Researcher: Which surface of the target does this antibody Fv cover? The target is a response regulator receiver domain-containing protein from Aureimonas.

Target: MIESPHLSGLAVLLVEDDPLIAGDTLEALEERGIAVTLARTFEEGRQAVERQRFQAAVIDIGLDEDRDALPLADTLQAAGVPFLFHTGLGERSALRSRFPRAPVCRKPCRPFHVVEGLRTVLAAAGRRSLAA

Starting Fv: VH: EVQLVESGAEVKKPGSSVKVSCMASGGISDSIAFSWVRQAPGQGLEWMGGIIPFLEYANYAQKFQGRVTITADASTSTVYMELSSLRSEDTAVYYCARSRFVERSGRYSNELDVWGQGTTVTVSS VL: QSALTQPASLSGSPGQSITISCSGSSSDIGAFNGVSWYQQHPGKAPKLIIYDFTKRPSGVSDRLSGSKSGTTASLTISGLQAEDEADYYCSSTDPNYVYVFGGGTKLTVL

Predicted structure:
Amino acid sequence: MIESPHLSGLAVLLVEDDPLIAGDTLEALEERGIAVTLARTFEEGRQAVERQRFQAAVIDIGLDEDRDALPLADTLQAAGVPFLFHTGLGERSALRSRFPRAPVCRKPCRPFHVVEGLRTVLAAAGRRSLAA
Amino acid sequence: EVQLVESGAEVKKPGSSVKVSCMASGGISDSIAFSWVRQAPGQGLEWMGGIIPFLEYANYAQKFQGRVTITADASTSTVYMELSSLRSEDTAVYYCARSRFVERSGRYSNELDVWGQGTTVTVSS
Amino acid sequence: QSALTQPASLSGSPGQSITISCSGSSSDIGAFNGVSWYQQHPGKAPKLIIYDFTKRPSGVSDRLSGSKSGTTASLTISGLQAEDEADYYCSSTDPNYVYVFGGGTKLTVL
């Protein structure tokens, strides 16, 4: 168990349909004491958000051929839930324009860079809450 | 053996913008993050903001929020800092500096281990 | 304003040891925030001399050492030499990589 006092006990949504990537990412997050809810589809992610509060989310873009996770990201942004993208998209300027505060961990990336991205958005969210 | 090479000195009028570049000789990789730190004449070091290029994420000191933009271009191994609405108080030496990702901790290190030579920006009418 | 407090100036004679303090709150110098020290000679960029409270980068003299006690970090320079005359800054970082610098200490070697 890697000790991560800033992350331990947090609830995080992971939206990822690739079982190997999901497994590696899940392991890295759980090693830090994070309670992970895995959604393999956009609809599972949407349902998870309706049933539970999350402190942060990791979202794969392009999850389904005819759907993606952008509507979920819109919902999370409106609810003030910080998130980052873990994606293989080559062109990301529109993503960056629409979600300027969300880090993008481009696949292939190492699971601990996803953890670093989570740490970054959680710290930024806490700072914004204190300033208000 | 990384070196950070900044662009040359600038003389600017109040109200204009300046864009300083910082080229990293070792490239921009998933192991490197950058900060911009300025120093007004006779004053101390002041952190302005930084970027984690692999996460495509920039963060800024509250004092500069809205006036500073930090970007990175991996294809040219260059980080940029743009400061807008310049005032005489912005006269300073602007340093870029880097930190490295430490795999054992799973995070970028706190220390700034390599610094550019500094870029003098003078704001005068 | 979160501040790391350093004395504005210190002086010492050649051969003496001198200690520069860097004090902050527990949120600035907590268990998870390492303190770094930078040396800056006139007209030069800062140079990292200590990181993570006590660690020395390769090429930095063993006359320079760092320590921590509570919410105070310290830089000790033993066997003072003329080349040690410089400005010294401590720094810490919050978890989101927002850096805070101390106000700096001007060290004069008399």

Modeller: Mainly the helix running from F112 to R127, the neighbouring strand around V104, and the N-terminal loop. Every structure and effect here is predicted, and none is measured. H: and L: mark the binder's heavy and light chains, target residues have no prefix, and numbering is sequential along each chain.

Researcher: L:F32 in CDR-L1 and L:P95 in CDR-L3 both rest against H6. What is the net effect of L:F32Y with L:P95G?

Modeller: A predicted gain in binding, so this mutant becomes the current lead. The tyrosine stays against H6, while the glycine only grazes R119, T120 and A123. Removing proline may relax the loop, but neither substitution is tested alone.

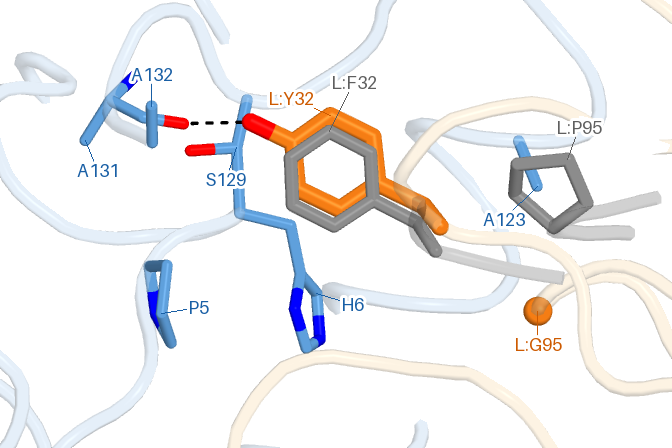
L:F32Y and L:P95G near H6 and A123, with the old binder overlaid on the new pose, old side chains gray, new ones orange and target residues blue. The close-ups each come from a single predicted structure, whose polar contacts are dashed; some don't hold up in repeat predictions, and the text doesn't count them.

Researcher: H:F54 in CDR-H2 lies against H113 and E116, and L:Y32 against H6. Would H:F54Y with L:Y32H strengthen the grip?

Modeller: No, predicted binding stays roughly where it is, and the lead stands. The pose shifts, H:Y54 adds a hydrogen bond to E116, and L:H32 meets P5 and H6. Both sites seem to tolerate other rings, though opposing effects could cancel.

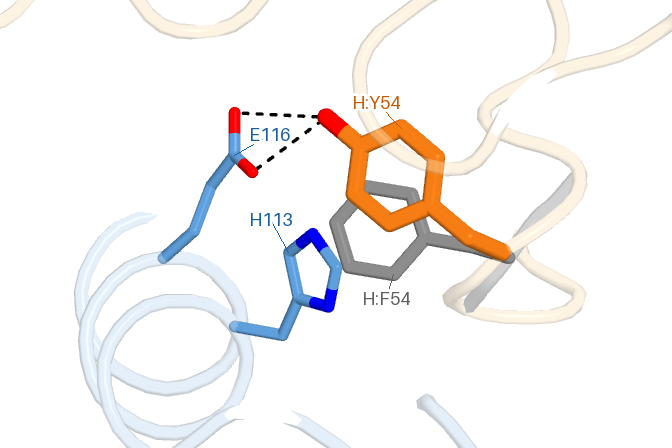
H:F54Y beside H113 and E116.

Researcher: L:G95 skims the helix, and L:Y97 hydrogen-bonds to E116. Does binding survive L:G95L with L:Y97K intact?

Modeller: No, it weakens greatly in the model. The lysine forms a salt bridge with E116, but the leucine only brushes P5 and A123, the binder moves, and H:E56 loses its salt bridge to R92. Added bulk or a lost ring could be responsible.

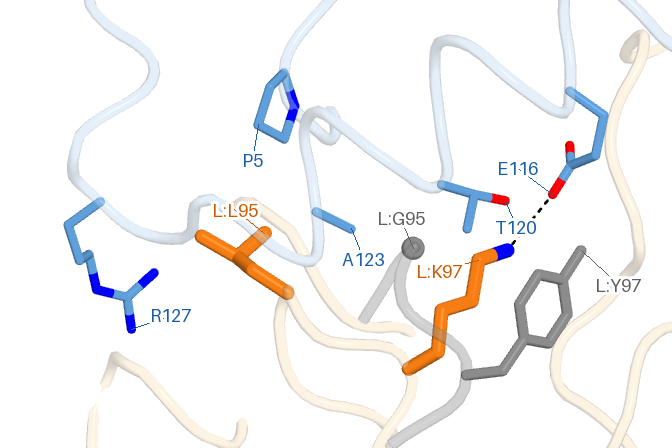
L:G95L and L:Y97K near P5, E116 and A123.

Researcher: H:L55 sits against P103 and G117, its backbone hydrogen-bonded to that of V104. What does H:L55N do overall?

Modeller: It brings a large predicted loss. The mutant has no reliable bound arrangement, so its contacts cannot be read. A polar amide probably suits this largely nonpolar spot between strand and helix poorly.

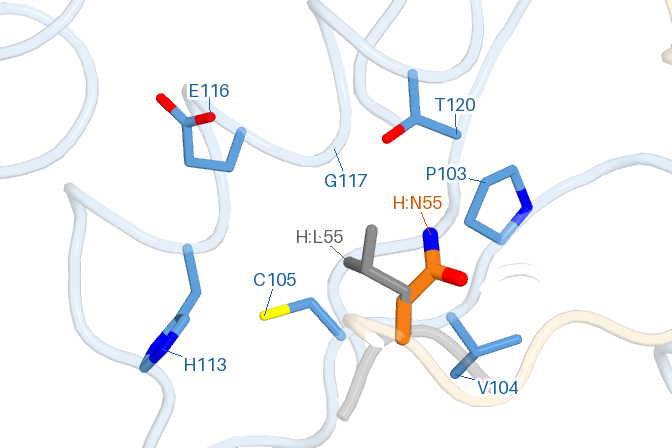
H:L55N near P103, V104 and G117.

Researcher: In CDR-H3, H:F101 lightly touches F112 and E116, while H:S105 has no lasting contact. Would H:F101Y with H:S105L tighten the hold?

Modeller: No, the computed grip weakens. The tyrosine settles more fully against F112 and E116 in a shifted pose, and the leucine finds no steady partner. Those contacts do not explain the loss.

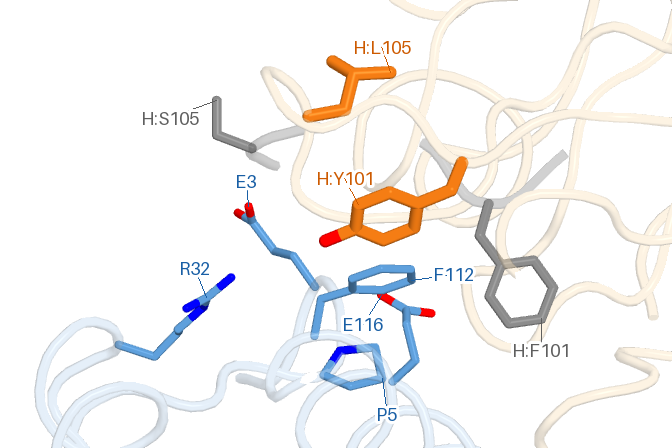
H:F101Y and H:S105L near P5, F112 and E116.

Researcher: H:S31 grazes R110 and H113, and H:Y108 leans on R119. Does binding come through H:S31D with H:Y108S?

Modeller: Yes, and it is predicted to improve, making this the current lead. H:S108 hydrogen-bonds to E116 and R119, and the H:G106 backbone gains hydrogen bonds to S4 and R119. The smaller side chain may let CDR-H3 approach more closely. H:D31 only brushes R110, but its charge could also help, so the credit cannot be divided.

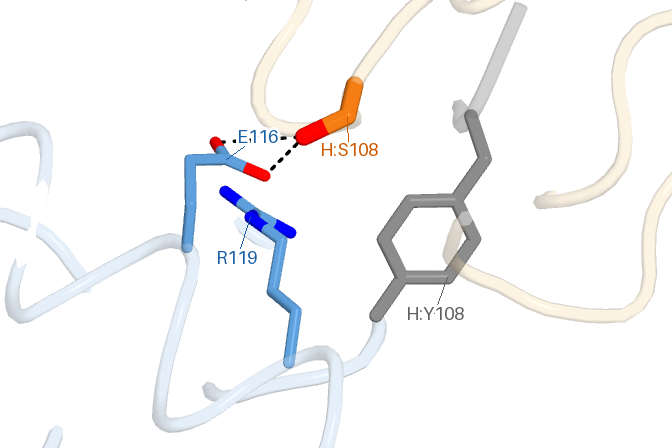
H:Y108S beside E116 and R119, with the old binder overlaid on the new pose.

Researcher: L:D94 forms a salt bridge with R127. What is the net effect of L:D94N?

Modeller: Essentially none is predicted, and the lead stays. The asparagine gives up the bridge and just reaches A123. That charge pair, near the helix end, appears dispensable, perhaps because water competes for it.

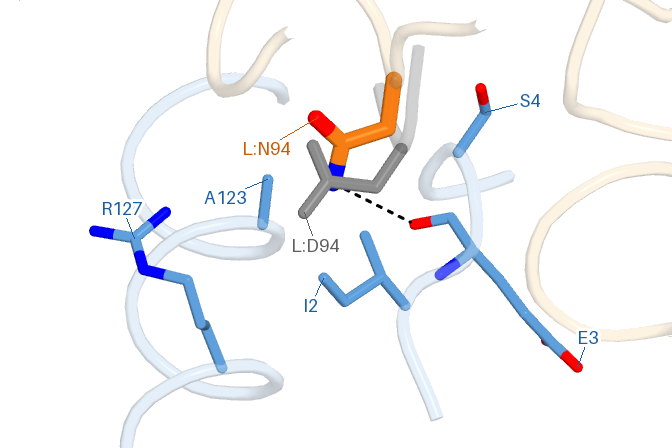
L:D94N near A123 and R127.

Researcher: H:E56 forms salt bridges with R96 and R106 and lies against V104, with the like-charged E91 nearby. Next door, H:L55 contacts P103, V104 and G117. Would H:L55F with H:E56G strengthen binding?

Modeller: No, the modelled grip is far weaker. The phenylalanine keeps the leucine's contacts and reaches C105, H113 and E116, but the pose shifts. The glycine offers only a backbone hydrogen bond to R96. An oversized ring and the missing salt bridges are both plausible causes.

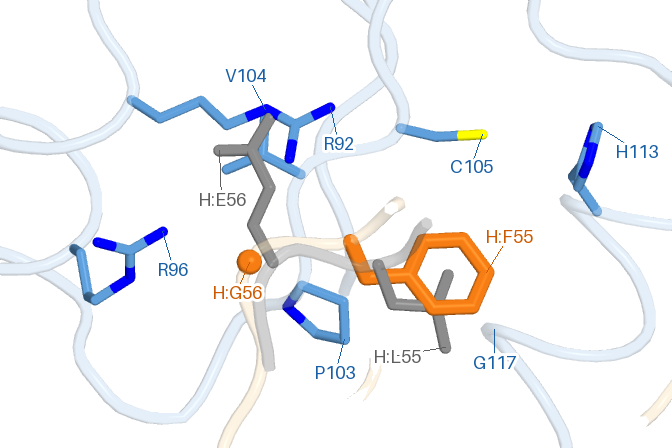
H:L55F and H:E56G near R96, P103, V104 and G117.

Researcher: With H:E56 bridging those arginines and H:F101 resting on F112 and E116, does binding survive H:E56W with H:F101S?

Modeller: No, it is expected to weaken. The tryptophan lies against E91, V104 and R106 but cannot form salt bridges. The serine hydrogen-bonds to E116, while the binder shifts and H:G106 and H:S108 lose hydrogen bonds. Both mutants lacking H:E56 fare worse, suggesting its charge matters, though each carries another substitution.

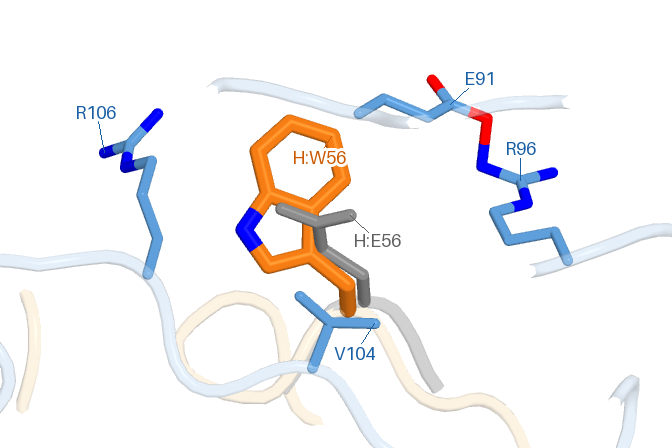
H:E56W near E91, R96, V104 and R106.

Researcher: L:N33 has no regular partner on the target. What is the net result of L:N33M?

Modeller: No real change in predicted binding, so it is not kept. The pose moves and the methionine skims E3, probably too lightly to matter.

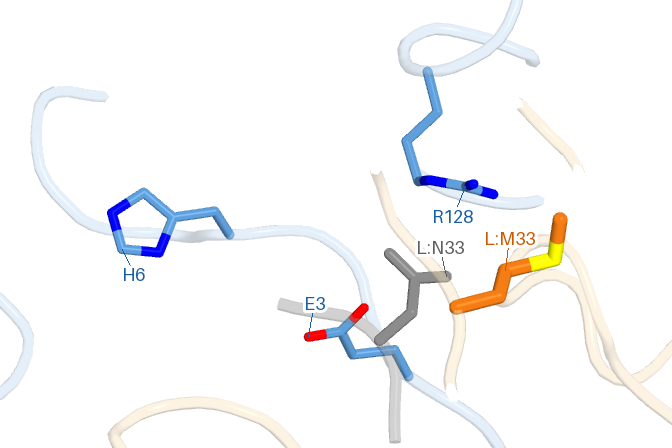
L:N33M near E3 and H6.

Researcher: The H:G106 backbone hydrogen-bonds to E3, S4 and R119, and H:L55 sits by P103 and G117. Would H:L55M with H:G106R improve the grip?

Modeller: No, it weakens sharply in the prediction. The methionine retains the leucine's contacts and adds E116, but the pose shifts, and the arginine loses the glycine's hydrogen bonds, merely grazing R119. This turn may need glycine's flexibility and dislike a positive charge beside R119, although the methionine could share the blame.

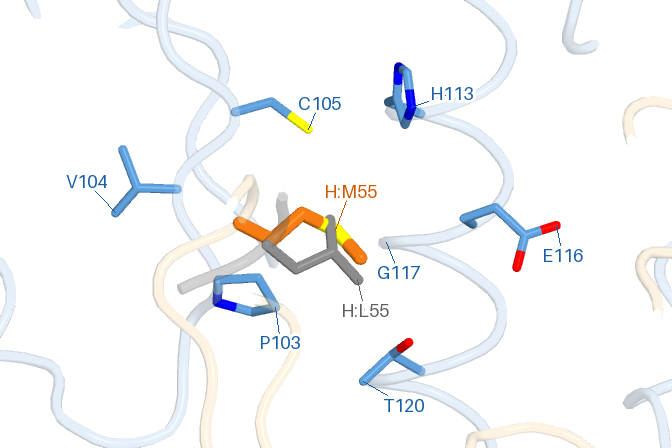
H:L55M near P103, V104, E116 and G117.

Researcher: H:D30 in CDR-H1 forms a salt bridge with R110, rests on H113 and hydrogen-bonds to it through the backbone. Does binding stay intact with H:D30N?

Modeller: No, computed binding weakens. The asparagine preserves the H113 contacts but loses the bridge. Since the shape hardly changes, the negative charge is probably what counts here.

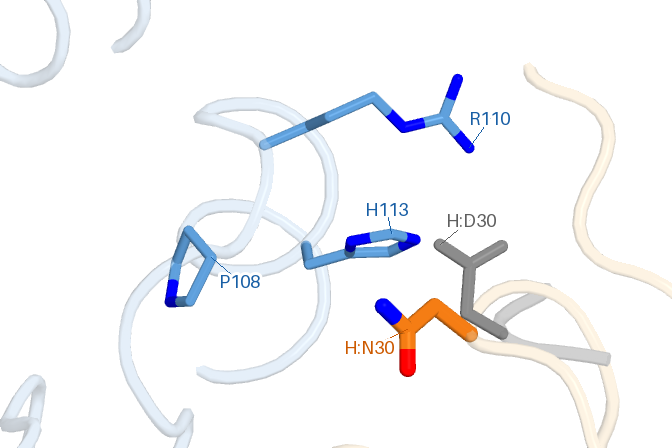
H:D30N beside R110 and H113.

Researcher: What is the net effect of H:L55V, where leucine meets P103, G117 and the V104 backbone?

Modeller: A large predicted loss. Valine keeps those contacts, and the change elsewhere is that H:E103 loses its salt bridge to R119, which hardly explains so large a drop. Given the asparagine, phenylalanine and methionine mutants, I infer that the site needs leucine's particular shape as well as its nonpolar character.

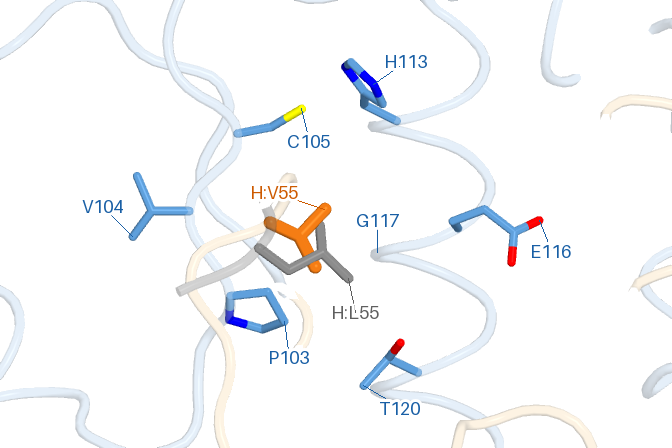
H:L55V near P103, V104 and G117.

Researcher: H:Y57 lies across P103 and T120, and L:V98 against R127. Would H:Y57S with L:V98F strengthen the hold?

Modeller: No, the modelled hold weakens. The phenylalanine still meets R127, but the serine has no steady contact, and H:G106 loses its bond to S4. The missing tyrosine ring is the likelier cause, though it is not isolated.

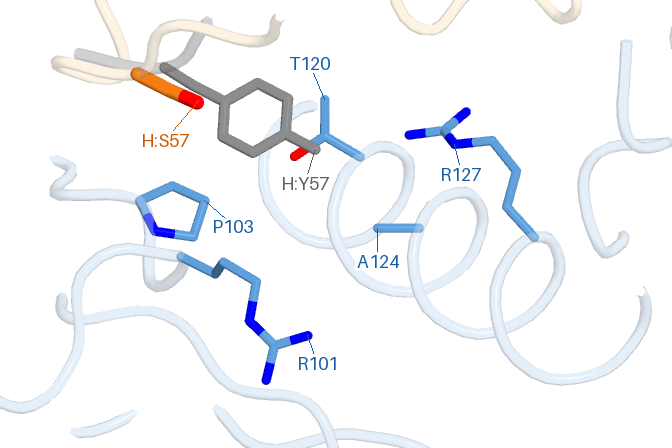
H:Y57S near P103 and T120.

Researcher: H:A33 in CDR-H1 makes no persistent contact with the target. Does binding survive H:A33G?

Modeller: Yes, and it improves in the prediction, so this becomes the current lead. The glycine makes no steady contact either, while H:L55 loses P103, H:F101 loses E116, and H:G106 loses S4. The contacts do not account for the gain; an indirect effect on loop shape is possible.

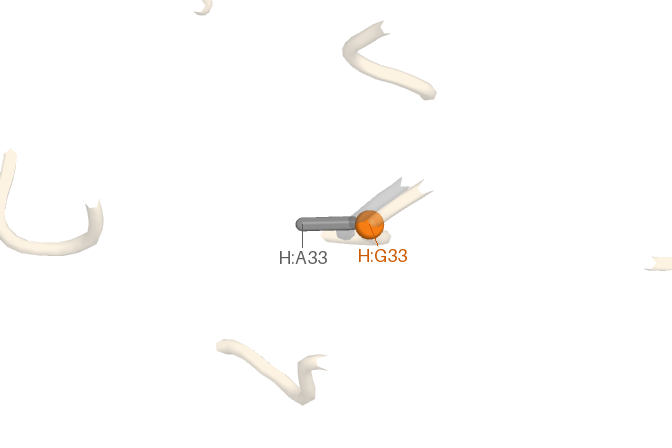
H:A33G, with no target residue close enough to be drawn.

Researcher: Which design is best overall?

Modeller: That last mutant, which carries H:S31D, H:A33G, H:Y108S, L:F32Y and L:P95G. It is predicted to bind far better than the starting Fv, and its interface is modelled with confidence.

Final Fv: VH: EVQLVESGAEVKKPGSSVKVSCMASGGISDDIGFSWVRQAPGQGLEWMGGIIPFLEYANYAQKFQGRVTITADASTSTVYMELSSLRSEDTAVYYCARSRFVERSGRSSNELDVWGQGTTVTVSS VL: QSALTQPASLSGSPGQSITISCSGSSSDIGAYNGVSWYQQHPGKAPKLIIYDFTKRPSGVSDRLSGSKSGTTASLTISGLQAEDEADYYCSSTDGNYVYVFGGGTKLTVL

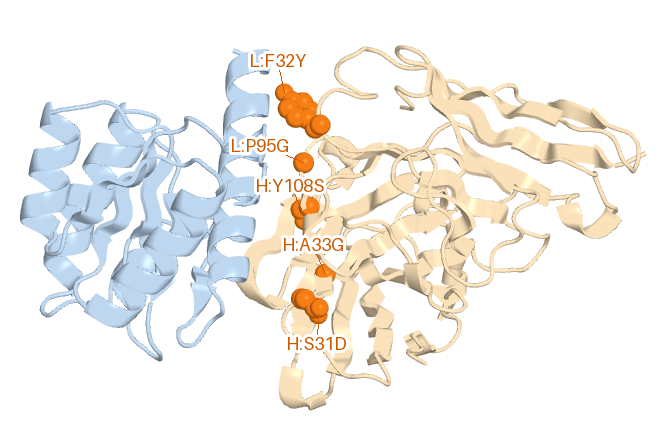
The whole final complex, with the target pale blue, the binder pale orange and side chains that differ from the start as orange spheres.

Researcher: What does this target want from a binder?

Modeller: The predictions favor an interface anchored by CDR-H2, with leucine at H:55 against G117 and its backbone paired with V104. Rings suit the surrounding surface: H:F54 on H113 and E116, H:Y57 on P103 and T120, H:F101 on F112, and L:Y32 on H6.

They favor acids facing the arginines, most clearly H:D30 at R110 and probably H:E56 at R106. H:E103 also pairs with R32 and R119, whereas the charge on L:D94 seems optional. Small residues appear helpful at H:33 and, on the evidence of paired substitutions, at H:106, H:108 and L:95, where they may let the loops settle against the target.

The predictions argue against replacing H:L55, neutralizing H:D30 and, less certainly, removing H:E56 or H:Y57 or enlarging H:G106 or L:G95. Extra contacts alone do not signal better predicted binding, especially when the pose has to move to make them.